The target is a DUF2794 domain-containing protein from Alphaproteobacteria, and the binder is a small designed protein.

Target sequence: MQLIKSKAINYNDKDKVFFSKKELQIILQLYSKQVSCGTCRDYSIDNIKKKAVFSFFKSTFDKPLFQIEKKKDAKNILSFQFNLTYKQKIIETNVSITKILRRLDKRFEFFNKNKKG
Starting binder: PSREERLRAKAERVNREMKEKAKEMGITNYGFEAKYEDGRIAVYLPTDDLSDLVDLIFTAQQLLAQ

Predicted complex (target, then binder):
């Protein structure tokens, strides 16, 4: 049995952007899938700088493989926008986390197919 | 009170209240810890069982937001 322990949340009291429960459910469902297939070993959530950021890690000491960032929408302060990041580069922005997660799922499929093994 | 003192107090409250809420939710196998680190509050979860993770993270977020 392998014990996994994460610094799950890193919080700064100046910023109040959090993932909703529904958003966490969908994100963690995808994370669990990638843990099961061996692509990811760890995650983190940062609630800092007026953003919420969920990071997917291949291993604890690496830079994040993918990140989902939630922040207030500059065009509509009552709504949020989401960024998907691959290896520190934003590859998609959308107001729909569902569309972001569909893109991320496809990126994981592509990433997993291109592993040598 | 200084910002550090406020954050340390919040971490202690979150730590205490999270243990209470986990019991109310019937979650018995958790290793929750909230503590002040370098100007921030860090929340640690043992993730050897992912089944309760959503509820634990969401509850921690609610307590941090208070």
């Amino acid at each position: 049995m392998q014990l996994i322990k994460s610094k799950a949340i890193n919080y700064n009291d100046k910023d109040k952007v959090f993932f909703s429960k529904k958003e966490l459910q969908i994100i963690l469902q995808l994370y669990s899938k990638q843990v099961s297939c061996g692509t990811c070993r760890d995650y983190s959530i940062d609630n800092i700088k007026k953003k919420a950021v969920f990071s997917f890690f291949k291993s604890t000491f690496d830079k994040p493989l993918f990140q989902i960032e939630k922040k207030k929408d500059a065009k509509n302060i009552l709504s949020f926008q989401f960024n998907l990041t691959y290896k520190q580069k934003i590859i998609e922005t959308n107001v729909s986390i569902t569309k972001i997660l569909r893109r991320l799922d496809k990126r994981f499929e592509f990433f997993n197919k291109n592993k040598k093994g | 009170p200084s910002r550090e003192e406020r954050l340390r107090a919040k971490a202690e409250r979150v730590n205490r209240e999270m243990k209470e809420k986990a019991k109310e939710m019937g979650i018995t196998n958790y290793g929750f810890e909230a503590k002040y680190e370098d100007g921030r509050i860090a929340v640690y979860l043992p993730t050897d069982d992912l089944s309760d993770l959503v509820d634990l993270i969401f509850t921690a977020q609610q307590l941090l937001a208070q």

Everything below about binding, poses and contacts was computed; none of it was measured.

The first mutant combined Leu45→Thr + Ile57→Gly + Leu64→Phe. In the starting design, which was the first reference, Leu45 sat on the second strand, pairing backbone to backbone with the target's Ser6 and packing on its Ala8. Ile57 and Leu64 were on the second helix. Ile57 packed on target Leu24, Tyr43 and Ile45, while Leu64 packed on Tyr11 and Phe18 and made a backbone hydrogen bond to Tyr11. Binding to the target under this trio was predicted to be severely impaired, so the reference stayed put. The model didn't settle on a placement, so there are no new contacts to read. A likely factor is the loss of greasy surface at 45 and 57, though the three edits can't be separated.

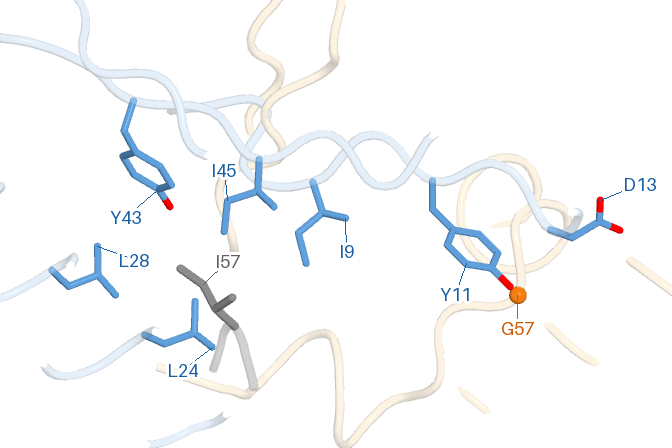
Ile57→Gly laid onto the earlier design's pose, with the old side chain in gray, the new one in orange and target residues including Leu24, Tyr43 and Ile45 in blue. Throughout, dashed lines are the polar contacts of just the one model drawn; the text follows the consensus of the predictions, so the two can differ.

Next came Tyr44→Trp on its own. Tyr44 is on the second strand, where it lay against the target's Lys5, Ser6 and Lys7. Per the model, this edit probably lowers affinity for the target, and by a lot; the reference was kept. The binder was placed differently, with Trp44 against target Asp42. Both side chains are large and aromatic, and the contacts don't show why the swap should move the whole binder.

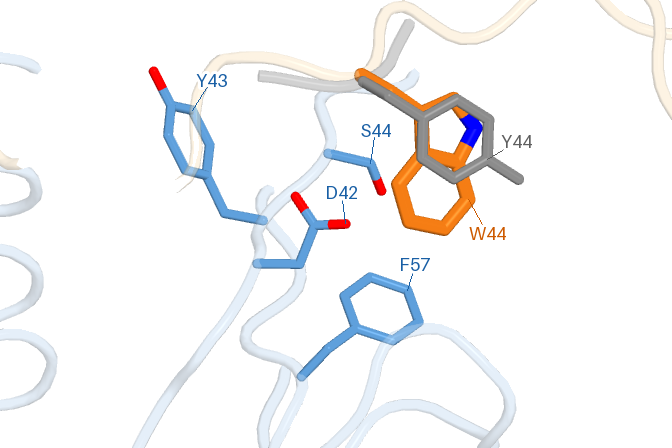
Tyr44→Trp, with the old binder laid onto the new pose, near target Asp42, Tyr43, Ser44 and Phe57.

Then a triple: Ala42→Arg + Tyr44→Thr + Gln62→Tyr. Ala42 packed on target Lys7, Tyr44 had the contacts just described, and Gln62, on the second helix, had no lasting contact. Applied to this binder, the set was predicted to be strongly detrimental to binding the target, and it was dropped. In another changed pose, Arg42 formed a salt bridge with target Asp42, packed on Phe57 and hydrogen-bonded to the backbone of Thr60. Thr44 made only slight contact, and Tyr62 packed on Ile9, Tyr11 and Phe18. A positive charge at 42 would be unwelcome beside Lys7, which may have helped push the binder elsewhere.

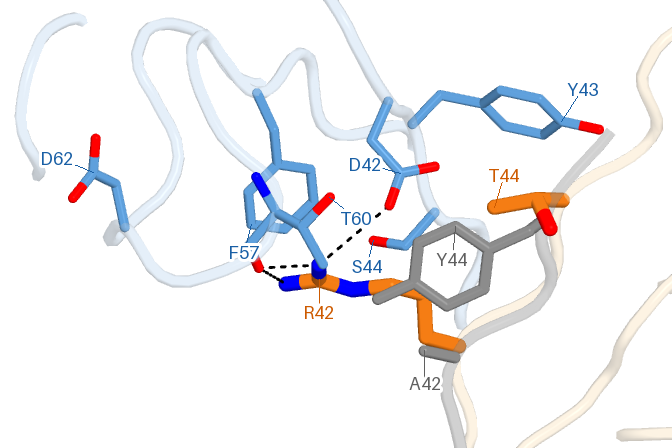
Ala42→Arg and Tyr44→Thr, with the old binder laid onto the new pose, near target Asp42, Tyr43, Phe57 and Thr60.

The following mutant carried Ala42→Trp + Val43→Glu + Leu64→Phe. Val43 is a core strand residue: it paired through its backbone with target Ala8 and Ile9 and packed on Ile9. Ala42 sat on Lys7, and Leu64 on Tyr11 and Phe18. The interaction between the target and this variant was predicted to suffer badly, leaving the reference as it was. The pose changed again. Trp42 and Phe64 had only marginal contacts, with Tyr43 and Lys16, and Glu43 ended up near target Asp42, a like charge. Putting a charge where Val43 had met a greasy residue is a plausible part of the problem.

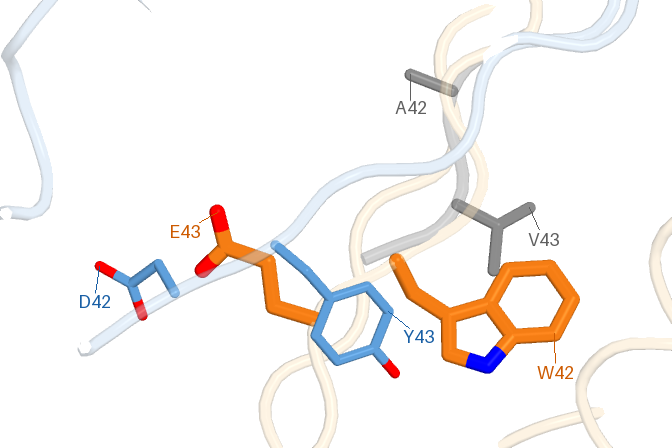
Val43→Glu and Ala42→Trp, with the old binder laid onto the new pose, near target Asp42 and Tyr43.

Gly31→Glu was tried alone. Gly31, on the first strand, had no steady contact with the target. Binding under this edit was predicted to be preserved, about level with the reference, and it wasn't carried forward. Glu31 only grazed target Lys5, though Ile57 also picked up packing on Leu28. The charges are opposite, but so loose a contact would be expected to add little.

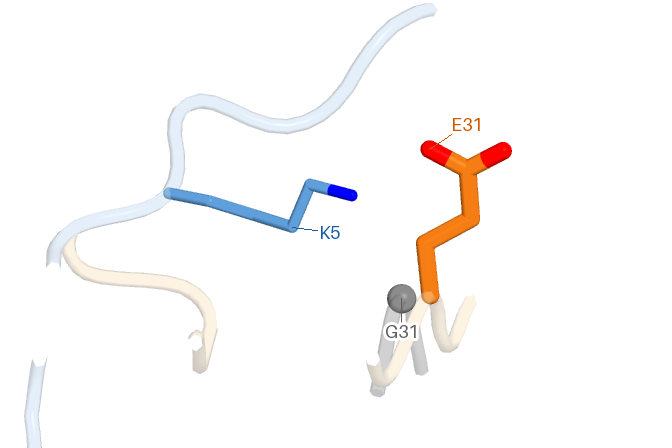
Gly31→Glu beside target Lys5.

Another triple was Arg6→Gln + Asp55→Asn + Ile57→Leu. Arg6, on the first helix, was only just in reach of target Asp13. Asp55 formed a salt bridge with Lys21, and Ile57 packed on Leu24, Tyr43 and Ile45. Per the model, this combination probably lowers affinity for the target, a clear drop though not among the most severe, and the reference held. Gln6 had no steady contact, Asn55 kept a hydrogen bond to Lys21, and Leu57 no longer reached Leu24. The pose shifted, and Arg3 and Leu7 lost their contacts around Asp13. Trading charge for mere polarity at 6 and 55 probably weakened the electrostatic match.

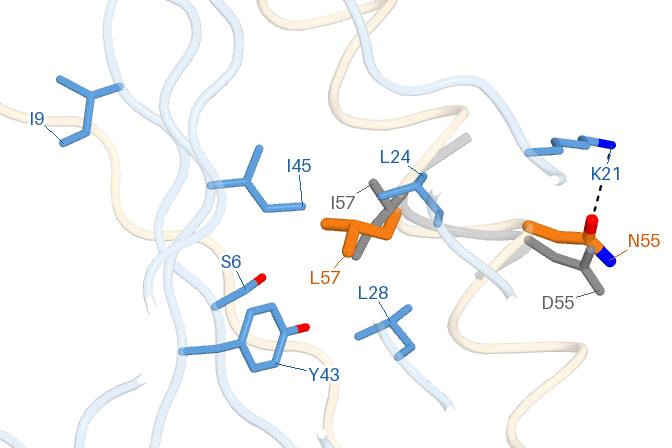
Ile57→Leu and Asp55→Asn, near target Lys21, Leu24, Leu28, Tyr43 and Ile45.

Leu7→Phe + Tyr44→Val + Asp48→Tyr came next. Leu7, on the first helix, packed on target Asp13; Tyr44 covered Lys5, Ser6 and Lys7; Asp48, in a loop, brushed Leu3 and Ile4. Applied to this binder, the trio was predicted to be highly detrimental to binding the target, so it was discarded. In a different pose, Phe7 and Tyr48 had no steady contact and Val44 only skimmed Tyr43. Val44 is much smaller than the tyrosine it replaced, which may be part of the cause.

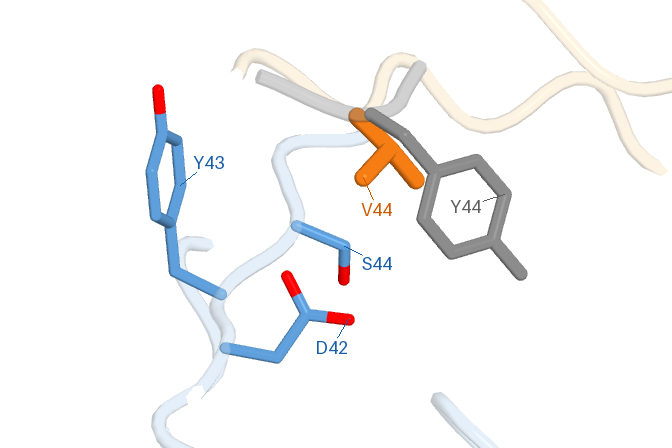
Tyr44→Val, with the old binder laid onto the new pose, near target Asp42, Tyr43 and Ser44.

Lys10→Arg was another single edit. Lys10, on the first helix, pointed its positive charge toward target Lys16, also positive. The interaction between the target and this variant was predicted to be essentially unaffected, and the reference was retained. Arg10 gained a hydrogen bond to Tyr11. The positive charge is unchanged, so a small net effect is reasonable.

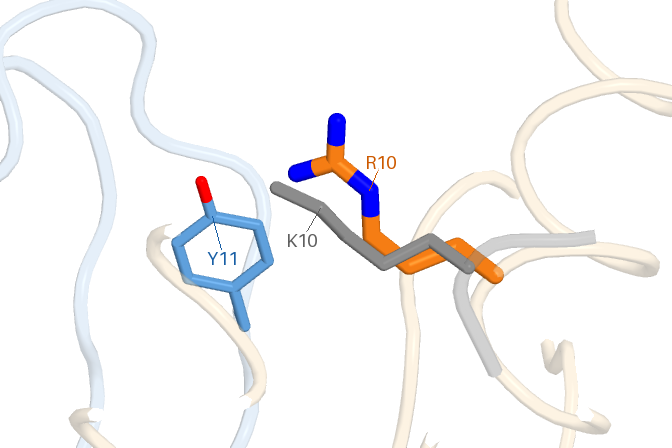
Lys10→Arg beside target Tyr11.

The next mutant joined Tyr44→Glu + Phe58→Tyr + Ala60→Trp. Besides Tyr44 on its lysine-flanked patch, this changed Phe58, which packed on target Ser20, Lys21 and Leu24, and Ala60, which had a faint contact with Ile9. Binding to the target was predicted to be heavily impaired, with no change of reference. Tyr58 kept all of Phe58's contacts, Trp60 packed on Ile4 and Ser6, and Glu44 moved to Met1. The pose shifted and the first helix lost its contacts with Asn12 and Asp13. The bulk of Trp60 in place of a tiny alanine may have forced that shift.

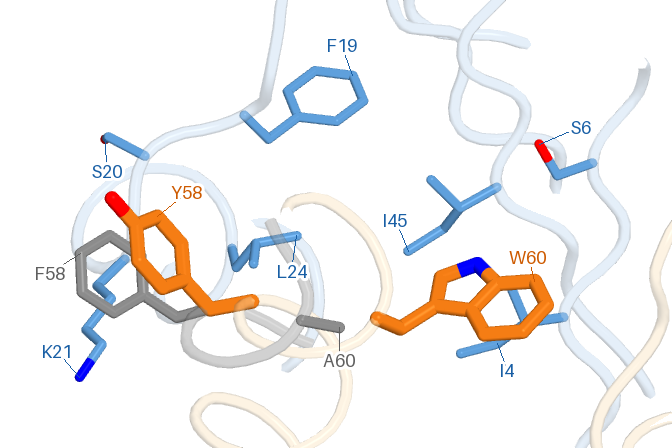
Phe58→Tyr and Ala60→Trp, near target Ile4, Ser6, Ser20, Lys21 and Leu24.

Leu7→Lys + Arg40→Ile + Leu64→His followed. Leu7 packed on target Asp13, Arg40 on Ile48, and Leu64 on Tyr11 and Phe18. Per the model, the trio probably lowers affinity for the target by a wide margin; the reference was unchanged. No reliable placement came out, so the contacts explain nothing directly. A more polar histidine in Leu64's greasy, aromatic surroundings is one possible cause.

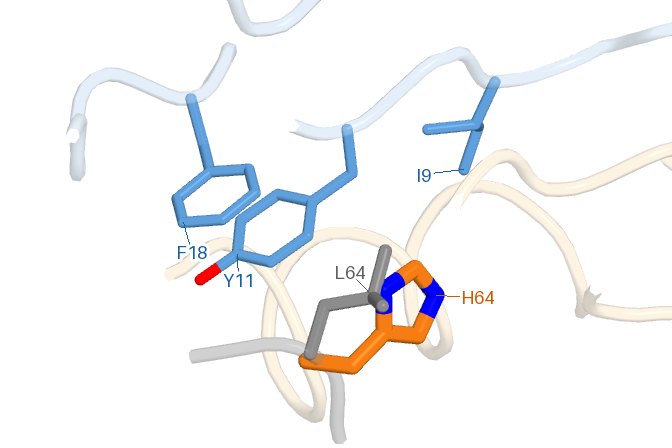
Leu64→His laid onto the earlier design's pose, near target Ile9, Tyr11 and Phe18.

Leu45→Asn tested position 45 in isolation, where the leucine paired with target Ser6 and packed on Ala8. Applied to this binder, the edit was predicted to be very detrimental to binding the target, and it went no further. The binder moved to a different pose in which Asn45 had no steady contact. A polar side chain is probably a poor stand-in for a greasy one here.

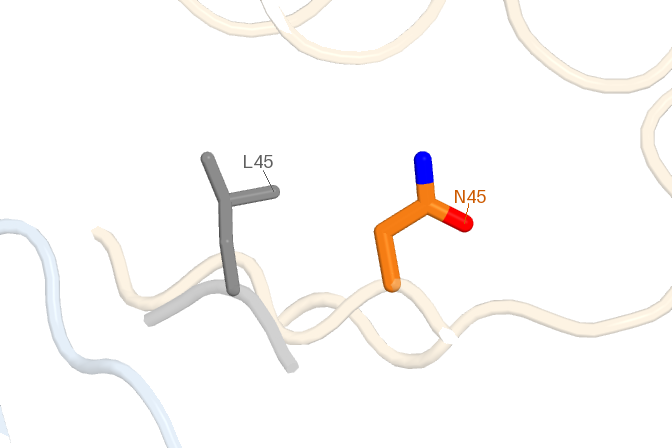
Leu45→Asn, with the old binder laid onto the new pose; no target residue is close enough to be drawn.

Leu45→Tyr tested the same spot, with the same Ser6 and Ala8 contacts at stake. The interaction between the target and this variant was predicted to suffer greatly, so leucine stayed in the reference. Tyr45 made only passing contact with target Tyr43, and Arg3 and Leu7 lost their contacts with Asn12 and Asp13. The larger, more polar tyrosine probably doesn't fit where leucine did.

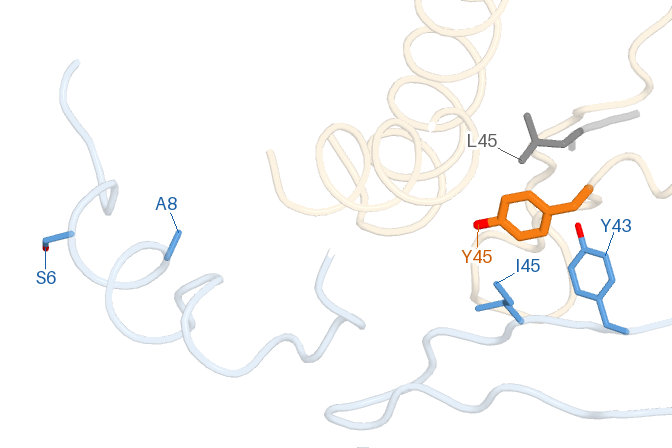
Leu45→Tyr, near target Ser6, Ala8, Tyr43 and Ile45.

Tyr44→Phe + Val54→Leu + Gln61→Met was next. Tyr44 lay on Lys5, Ser6 and Lys7. Val54 packed on target Leu24, Gln25 and Leu28. Gln61 packed on Phe18, and its side chain hydrogen-bonded to the backbone of Phe19. Binding was predicted to be greatly impaired, and the reference survived. Phe44 kept Ser6 and Lys7, Leu54 kept Gln25 and Leu28, and Met61 packed on Phe18, Leu24 and Ile45. Methionine can't replace glutamine's hydrogen bond, which may matter, but so much packing survived that the size of the drop isn't really explained.

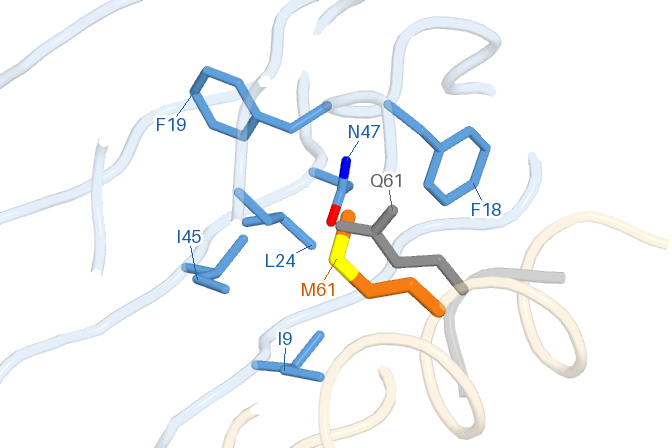
Gln61→Met, near target Phe18, Phe19, Leu24 and Ile45.

Tyr44→Phe appeared again, now in Tyr44→Phe + Phe58→Arg + Leu64→Asp. Tyr44 and Leu64 had the contacts already described, and Phe58 packed on target Ser20, Lys21 and Leu24. Per the model, this set probably lowers affinity for the target drastically, and it was rejected. No dependable pose emerged. Arg58 would bring positive charge toward Lys21, a likely clash of like charges.

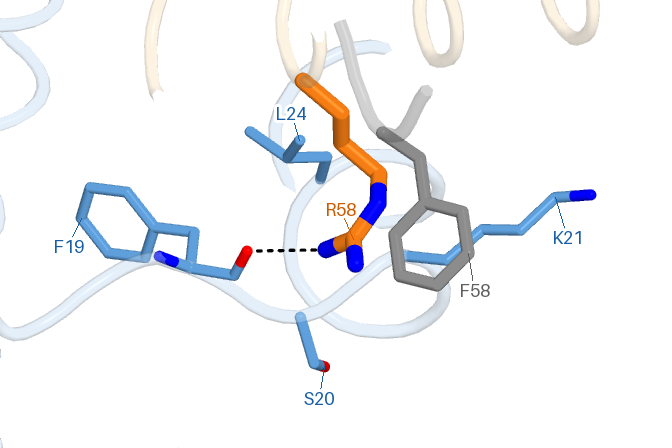
Phe58→Arg, near target Phe19, Ser20, Lys21 and Leu24.

Two edits seen earlier returned in Arg13→Ser + Gly31→Glu + Tyr44→Trp. Arg13 and Gly31 had no steady contact, while Tyr44 covered target Lys5, Ser6 and Lys7. Applied to this binder, the combination was predicted to be beneficial for binding the target, a plain gain, and it became the new reference. Glu31 now formed a salt bridge with Lys5, and Trp44 packed on Ser6 and Lys7. Ser13 still touched nothing steadily. The opposite charges at Glu31 and Lys5 probably help, but credit belongs to the set: Gly31→Glu alone was neutral and Tyr44→Trp alone did badly.

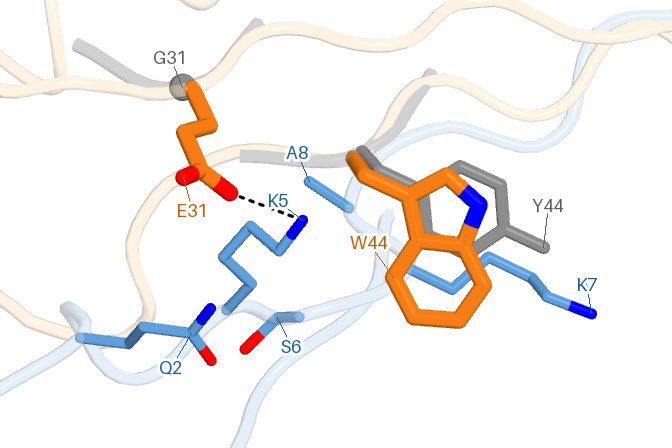
Tyr44→Trp and Gly31→Glu, near target Lys5, Ser6, Lys7 and Ala8.

On that new reference, Pro46→Tyr was made alone. Pro46, at the end of the second strand, made a backbone hydrogen bond to target Tyr43. The interaction between the target and this variant was predicted to benefit clearly, so Tyr46 joined the reference. It packed on Leu3, Ile4 and Lys5, while Thr47 lost its hydrogen bonds with Ile4 and Tyr30 its packing on Leu3. The large aromatic side chain probably covers more of the target than proline could.

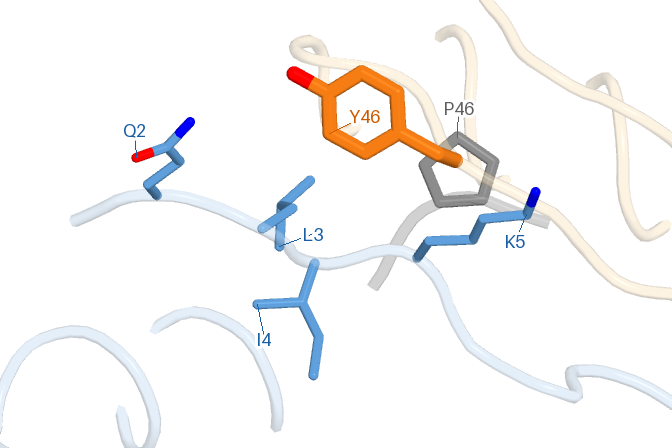
Pro46→Tyr, near target Leu3, Ile4 and Lys5.

Leu7→Ile + Thr47→Asp + Leu53→Phe was built on this updated reference. Leu7 packed on target Asp13, Thr47 barely met Leu3, and Leu53, on the second helix, packed on Leu3 and Leu28. Binding was predicted to be profoundly impaired, so none of the three was kept. The pose shifted, all three new side chains lacked steady contacts, and the salt bridges from Arg6, Glu31 and Glu37 disappeared. Phe53 may simply be too bulky for leucine's place.

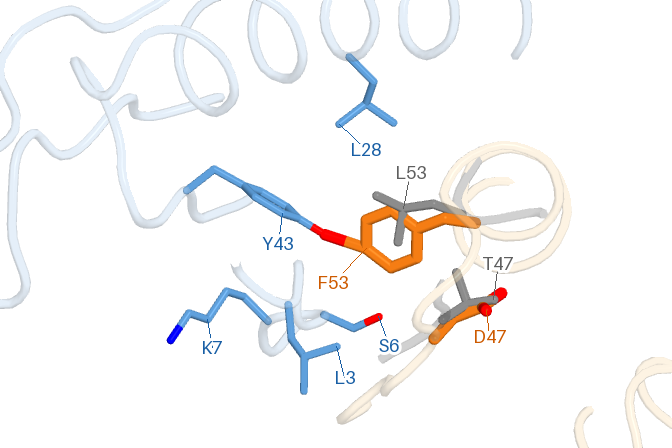
Leu53→Phe and Thr47→Asp, near target Leu3, Ser6, Lys7, Leu28 and Tyr43.

Position 45 came up again in Arg6→Ile + Leu45→Phe + Asp49→Glu. Arg6 now held a salt bridge with target Asp13, Leu45 had its usual Ser6 and Ala8 contacts, and Asp49 weakly touched Leu3. Per the model, the trio probably lowers affinity for the target very substantially; the reference stood. Phe45 kept the strand pairing with Ser6 but no longer packed on Ala8. Ile6 and Glu49 had no steady contact, and the first helix lost its hold on Asp13. Isoleucine can't supply the charge that arginine offered Asp13, a probable contributor.

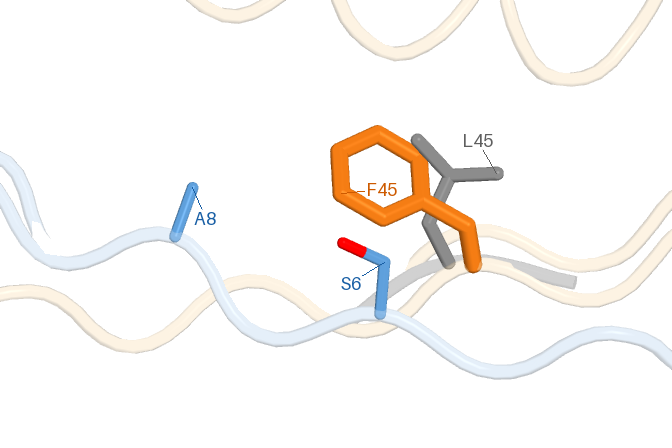
Leu45→Phe, near target Ser6 and Ala8.

Arg3→Tyr + Arg40→Trp + Val43→Phe was also made on that reference. Arg3 hydrogen-bonded to target Asn12 and formed a salt bridge with Asp13, Arg40 packed on Tyr11 and Ile48, and Val43 paired with Ala8 and Ile9. Applied to this binder, the set was predicted to be severely detrimental to binding the target, and it was not adopted. The pose shifted: Phe43 paired with Ile4 instead, Trp40 packed on Lys7 and Ala8, and Tyr3 barely met Ile9. The bulkier Phe43 may have disturbed the strand pairing, though the edits weren't isolated.

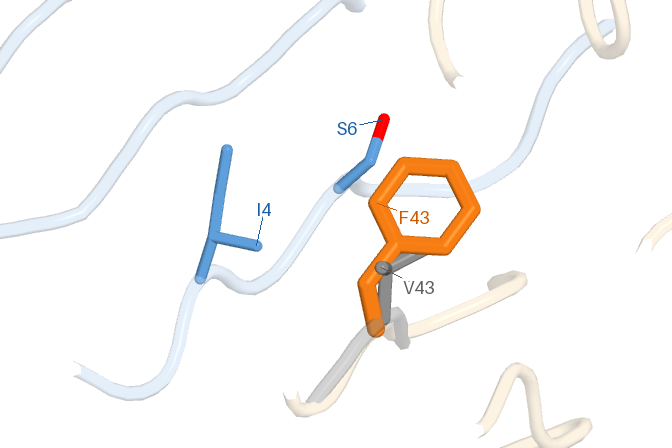
Val43→Phe, with the old binder laid onto the new pose, near target Ile4 and Ser6.

The best design overall is therefore the start plus Arg13→Ser, Gly31→Glu, Tyr44→Trp and Pro46→Tyr, predicted to bind far better than the start.

Final binder: PSREERLRAKAESVNREMKEKAKEMGITNYEFEAKYEDGRIAVWLYTDDLSDLVDLIFTAQQLLAQ

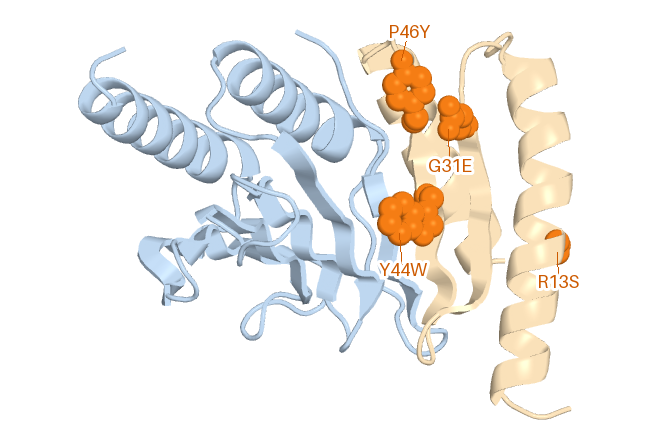
The whole final complex, with the target in pale blue, the binder in pale orange and the side chains that differ from the start as orange spheres.

So what does this target want? The predictions favor a binder strand paired with target residues Ser6 to Tyr11. Leucine at 45 is the firmest lesson: Asn and Tyr each failed alone, and Thr and Phe failed in combinations. Val43 looks similar, with Glu and Phe both failing in company. At 44, a broad aromatic is favored only in context: Trp worked alongside Glu31 and Ser13 but not alone, and Phe did poorly in two mixed sets. Tyrosine at 46 has cleaner support, having been added alone.

The second helix seems to need greasy side chains at 53, 57, 58 and 64, facing target residues such as Leu24, Leu28, Tyr11 and Phe18. Replacements there did poorly, but always alongside other edits. Charge should complement the target: Arg3 and Arg6 toward Asp13, Asp55 toward Lys21, and Glu31 and Glu37 toward Lys5 and Lys7. Glu37 was never varied, so its value is inferred from its contact alone.

What to avoid, with the same caution about mixed sets, is polar or oversized replacements at 45, charge at 43, 58 or 64, and loss of the arginines facing Asp13. It also pays to check that the binder still sits in the same place, since many of the poor mutants were predicted to shift, move elsewhere or have no settled pose at all.